The starting design was an antibody Fv set against the bacterial small ribosomal subunit protein uS15.

Target sequence: MSLNSADKATIVKEYQRSDKDTGSPEVQVSIITSRIKYLTEHFKEHKKDFHSRRGLQELVNKRRKLLKYLKRTNEARYQTLIQSLELRDSY

Starting design: VH: QVQLQESGPGLVKPSETLSLTCTVSGYSSLYDSVLGWIRQPPGKGLEWIGSIFPAGLKVYNPSLKTRVTISVDTSKNQFSLKLSSVTAADTAVYYCARGPIIMSRFRIVLRRAFDIWGQGTMVTVSS VL: QSALTQPPSASGSPGQSVTISCTGTSSDGGRYNYVSWYQQHPGKAPKLMIYEVSKRASGVPDRFSGSKSGNTASLTVSGLQAEDEADYYCSSVDSNDRWVFGGGTKLTVL

Residues are numbered sequentially along each chain. The structures and binding effects described here may be plausible, but all were computed and none measured.

Heavy CDR-H2 lay along a target helix, with Phe53, Pro54, Ala55 and Leu57 covering the stretch from target Glu26 to Ser34. From CDR-H3, heavy Ile101, Met103 and Ile108 gathered around target Ile31. Light Tyr34 and Asp97 hydrogen-bonded to Asp21 and Ser24 in the target loop preceding that helix. Each mutant was compared with the parent sequence, the best design up to that point.

The first mutant had alanine in place of heavy Ser104 and glycine in place of heavy Arg111, CDR-H3 residues without steady target contacts. Predicted binding was weaker, and the mutant could not be placed reliably. Glycine may have loosened the loop, though the replacements were not tested separately.

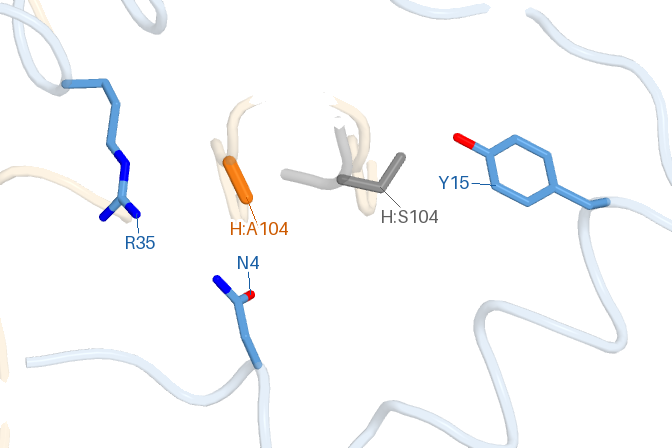
Alanine in place of heavy Ser104, overlaid on the parent pose near target Asn4, Tyr15 and Arg35, with the old side chain gray, the new one orange and target residues blue. The close-ups each come from a single predicted structure, whose polar contacts are dashed; the text counts only contacts that most of the models share.

Next came glycine in place of heavy Ala55, which had rested against target Ser30, Thr33 and Ser34. This was computed to be favorable and entered the parent sequence. Glycine only grazed the target, but new backbone hydrogen bonds joined heavy Pro54 to target Ile31 and heavy Gly56 to target Ser30. Removing the methyl group probably let CDR-H2 settle closer to the helix.

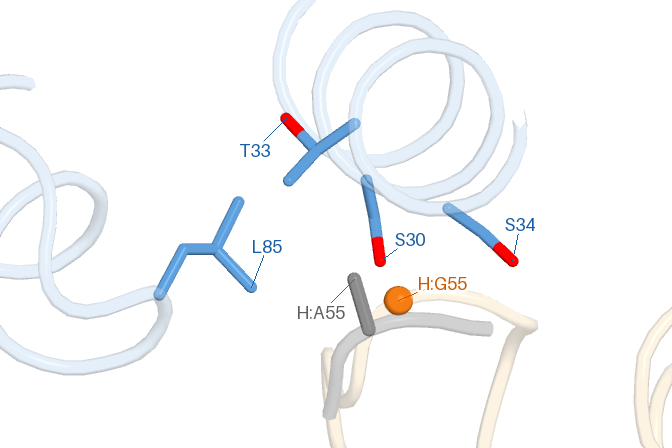
Glycine in place of heavy Ala55, with target Ser30, Thr33, Ser34 and Leu85.

Serine in place of heavy Pro54 was combined with arginine in place of light Tyr34. The proline had packed against target Ile31 and made backbone hydrogen bonds to the helix, while the tyrosine had hydrogen-bonded to target Asp21. Predicted binding was much weaker, with no dependable pose. Losing proline's rigidity could have unsettled CDR-H2, or arginine could have been repelled by target Lys20.

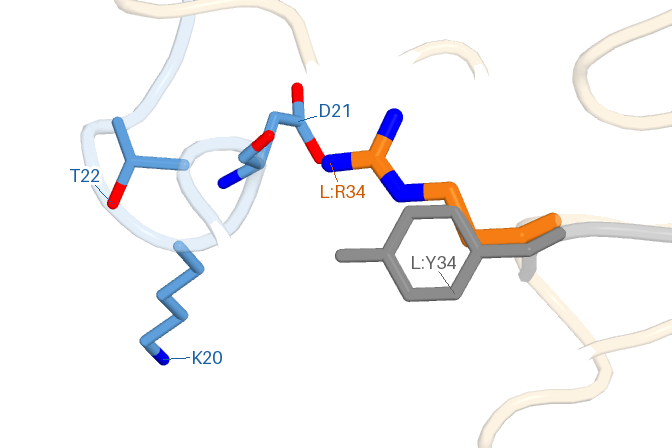
Arginine in place of light Tyr34, overlaid on the parent pose near target Lys20, Asp21 and Thr22.

Another mutant carried leucine in place of heavy Phe53, which had leaned on target Val27, and arginine in place of heavy Gly55, which had skimmed the helix. The pair was predicted to be very harmful, and the docking became uncertain. Arginine plausibly crowded a spot where glycine had outperformed alanine, but leucine may have contributed.

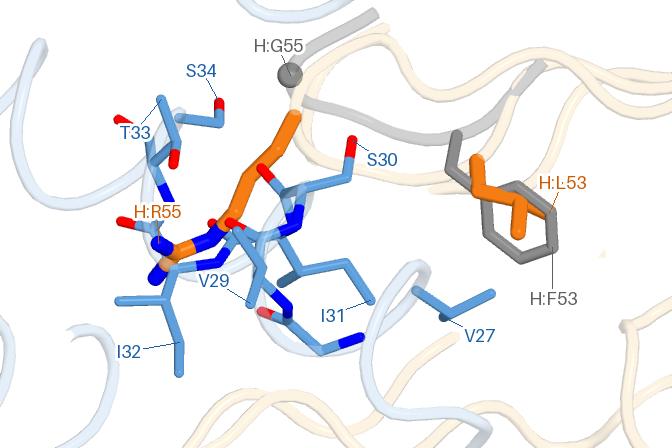
Leucine in place of heavy Phe53 and arginine in place of heavy Gly55, overlaid on the parent pose beside target Val27 through Ser34.

Aspartate in place of heavy Ile102, which had touched target Ile11, came with glutamate in place of light Asn33, which had no regular partner. Together they were computed to be favorable, and both were kept. The aspartate made no lasting contact, but the glutamate formed a salt bridge with target Lys20, and light Glu52 no longer sat near the like-charged target Glu14. Better charge matching is a reasonable explanation, although neither replacement can be credited alone.

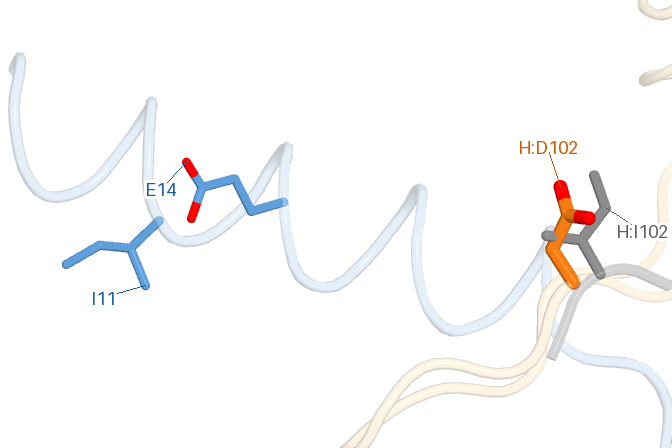
Aspartate in place of heavy Ile102, with target Ile11 and Glu14.

Tyrosine in place of heavy Phe53 added a hydroxyl to the ring lying against target Val27. It was predicted to be harmless but no improvement, so the parent sequence stood. The ring kept its contact, and the hydroxyl apparently found no partner.

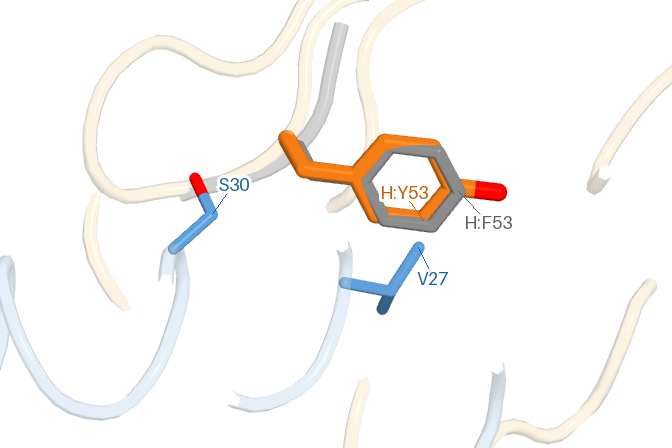
Tyrosine in place of heavy Phe53, with target Val27 and Ser30.

Threonine in place of light Ser58 altered a CDR-L2 position clear of the target. Predicted binding was essentially unchanged, and serine stayed. Threonine was likewise out of reach, which probably explains the indifference.

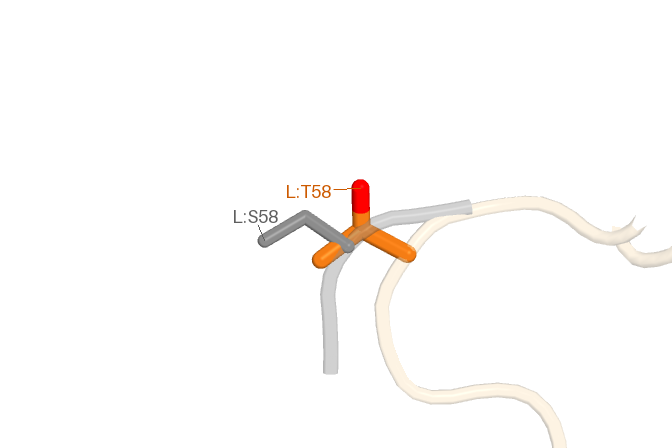
Threonine in place of light Ser58, with no target residue near enough to draw.

Leucine in place of heavy Phe53, the partner of target Val27, was then paired with alanine in place of light Arg31, which had no stable contact. This was computed to be strongly unfavorable. Leucine reached target Val27 and Ile31, and alanine brushed target Lys20, but the salt bridge from light Glu33 disappeared. Both mutants containing this leucine had fared badly, suggesting a preference for an aromatic ring, though each carried a second replacement.

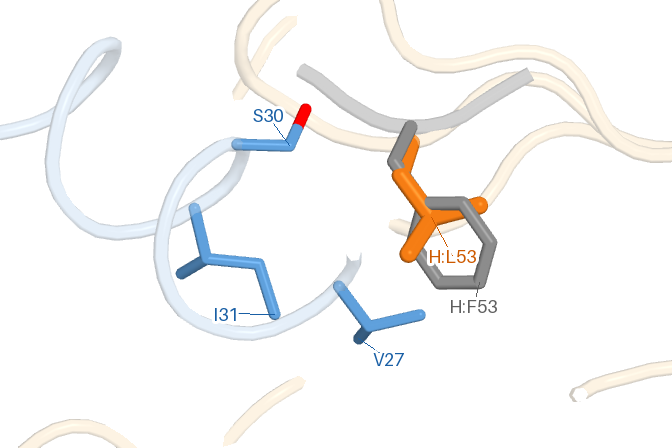
Leucine in place of heavy Phe53, with target Val27, Ser30 and Ile31.

Glycine in place of light Tyr34 removed a side chain that had packed against target Lys20 and Asp21 and hydrogen-bonded to the latter. Predicted binding stayed about level, and the replacement was not adopted. Glycine made none of those contacts, so the tyrosine seems to have contributed little overall.

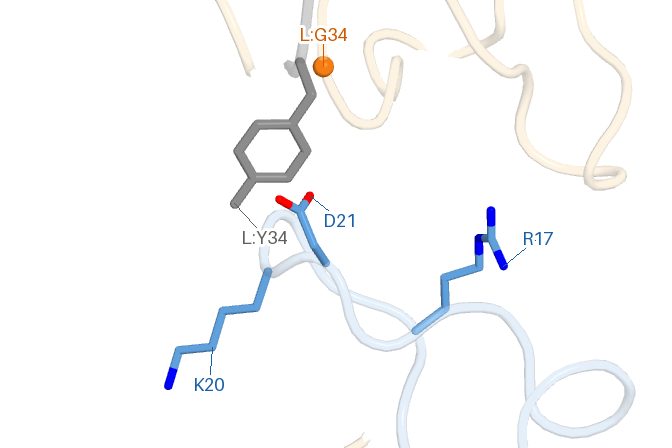
Glycine in place of light Tyr34, with target Arg17, Lys20 and Asp21.

In CDR-H3, proline was tried in place of heavy Arg107, which had touched target Ser18. It was predicted to be helpful and joined the parent sequence. Proline nestled against target Glu14, Tyr15 and Thr22. Its neighbors also gained contacts: heavy Phe106 met target Lys62, heavy Val109 met target Lys20, and the heavy Ile108 backbone hydrogen-bonded to target Gln28. Proline restricts backbone rotation and may have held the loop in a shape that suited this surface.

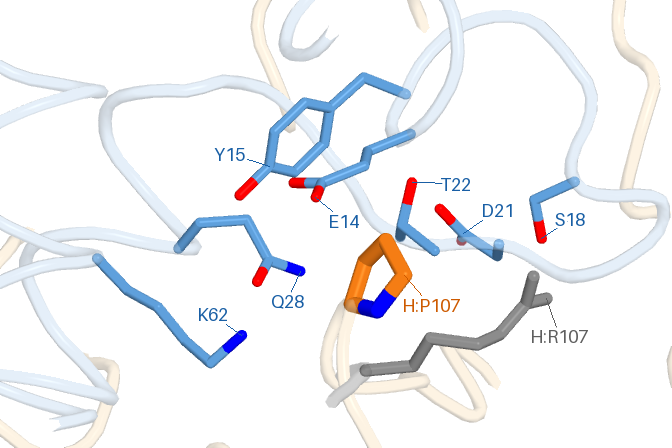
Proline in place of heavy Arg107, with target residues including Glu14, Tyr15, Thr22, Gln28 and Lys62.

Valine in place of heavy Leu110 was accompanied by histidine in place of light Tyr34. The leucine had contacted target Thr22 and Val27, with a backbone hydrogen bond to target Asp21; the tyrosine had lain against target Lys20 and Asp21. Predicted binding was stronger, and both were carried forward. Valine preserved leucine's contacts and added target Ile31, while histidine also reached target Asp19 and hydrogen-bonded to the target Lys20 backbone. Heavy Arg112 and light Glu52 gained hydrogen bonds to target Asp21. The smaller side chains may jointly have allowed a closer fit around the target loop.

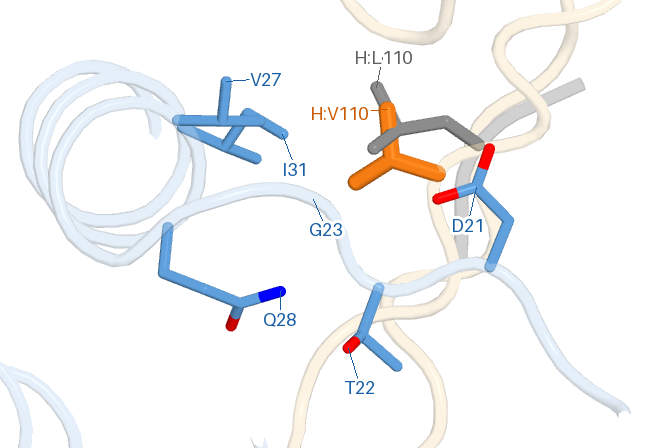
Valine in place of heavy Leu110, with target Asp21, Thr22, Gly23, Val27, Gln28 and Ile31.

Glycine in place of heavy Leu30 and tyrosine in place of light Asn96 changed residues that had no consistent target contact. The combination was predicted to be very harmful. Tyrosine reached target Arg77, but heavy Val110 lost target Val27 and Ile31, and heavy Arg112 lost its backbone hydrogen bond to target Asp21. Either replacement might have disturbed the central fit, which a new peripheral contact did not offset.

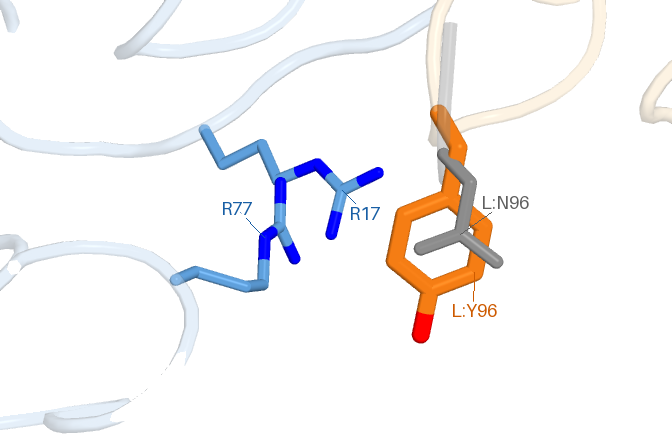
Tyrosine in place of light Asn96, with target Arg17 and Arg77.

Tyrosine in place of heavy Phe53, still against target Val27, was revisited together with threonine in place of the distant light Ser58. The pair was computed to be roughly neutral and was not retained. As when each was tested alone, the ring stayed on target Val27 and threonine remained away from the interface.

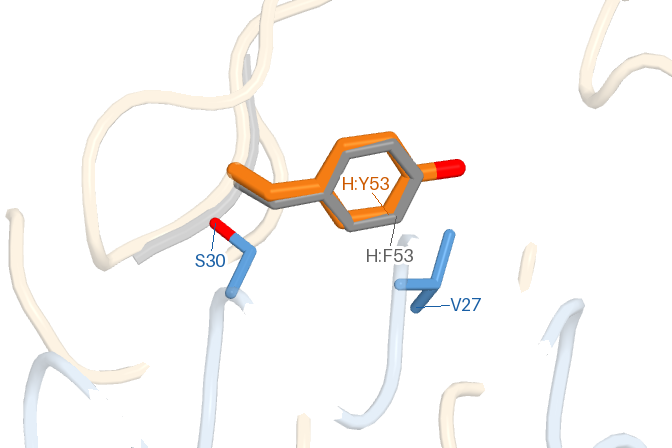
Tyrosine in place of heavy Phe53, with target Val27 and Ser30.

Methionine in place of heavy Pro107 exchanged a ring resting on target Thr22 for a flexible chain. This was computed to be unfavorable. The pose shifted, and methionine only brushed target Arg17 and Lys62. Heavy Phe106 left target Lys62, heavy Ile108 lost its hydrogen bond to target Gln28, and heavy Val110 left target Val27, supporting the idea that proline organized the loop.

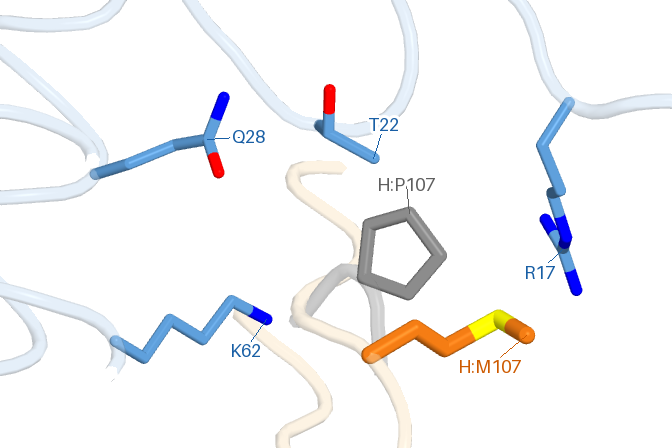
Methionine in place of heavy Pro107, with target Arg17, Thr22, Gln28 and Lys62.

Methionine in place of heavy Pro107, the neighbor of target Thr22, was also combined with threonine in place of the noncontacting light Ser58. Predicted binding was again weaker than for the parent sequence. Methionine packed against target Arg17, threonine found no partner, and the same CDR-H3 contacts vanished. Since threonine had been neutral before, losing proline was the likely cause.

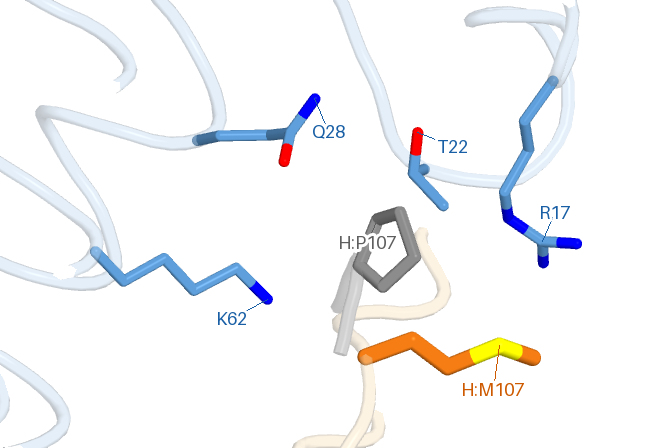
Methionine in place of heavy Pro107 in the double mutant, with target Arg17, Thr22, Gln28 and Lys62.

The best design overall carried heavy Gly55, Asp102, Pro107 and Val110, with light Glu33 and His34. Its interface was modeled with confidence, and its predicted binding was much stronger than that of the starting design.

Final design: VH: QVQLQESGPGLVKPSETLSLTCTVSGYSSLYDSVLGWIRQPPGKGLEWIGSIFPGGLKVYNPSLKTRVTISVDTSKNQFSLKLSSVTAADTAVYYCARGPIDMSRFPIVVRRAFDIWGQGTMVTVSS VL: QSALTQPPSASGSPGQSVTISCTGTSSDGGRYEHVSWYQQHPGKAPKLMIYEVSKRASGVPDRFSGSKSGNTASLTVSGLQAEDEADYYCSSVDSNDRWVFGGGTKLTVL

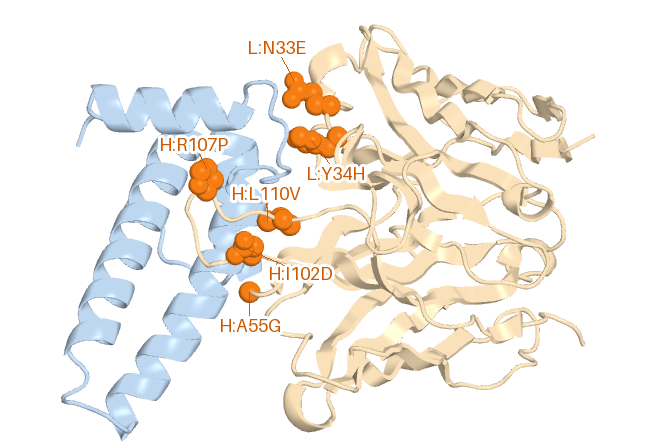
The final complex, with the target pale blue, the binder pale orange and side chains that differ from the start as orange spheres.

The predictions favored hydrophobic cover for target Val27 and Ile31, supplied by heavy Phe53, Leu57, Ile101, Met103, Ile108 and Val110, with either phenylalanine or tyrosine acceptable at heavy 53. They also favored backbone hydrogen bonds to the target helix, with proline retained at heavy 54, glycine at heavy 55 and proline at heavy 107. These last two preferences had the clearest support, each coming from a single replacement.

The target loop from Asp19 to Ser24 was matched by polar partners: heavy Arg112 and light His34, Glu52 and Asp97. Light Glu33 arrived in a favorable pair, but its salt bridge was absent from the final model, so its role remained uncertain.

The predictions argued against bulk at heavy 55 and a flexible side chain at heavy 107. More tentatively, because the evidence came from paired replacements, they disfavored leucine at heavy 53, glycine at heavy 30 or 111, and peripheral contacts gained at the expense of the grip on target Asp21, Val27 and Ile31.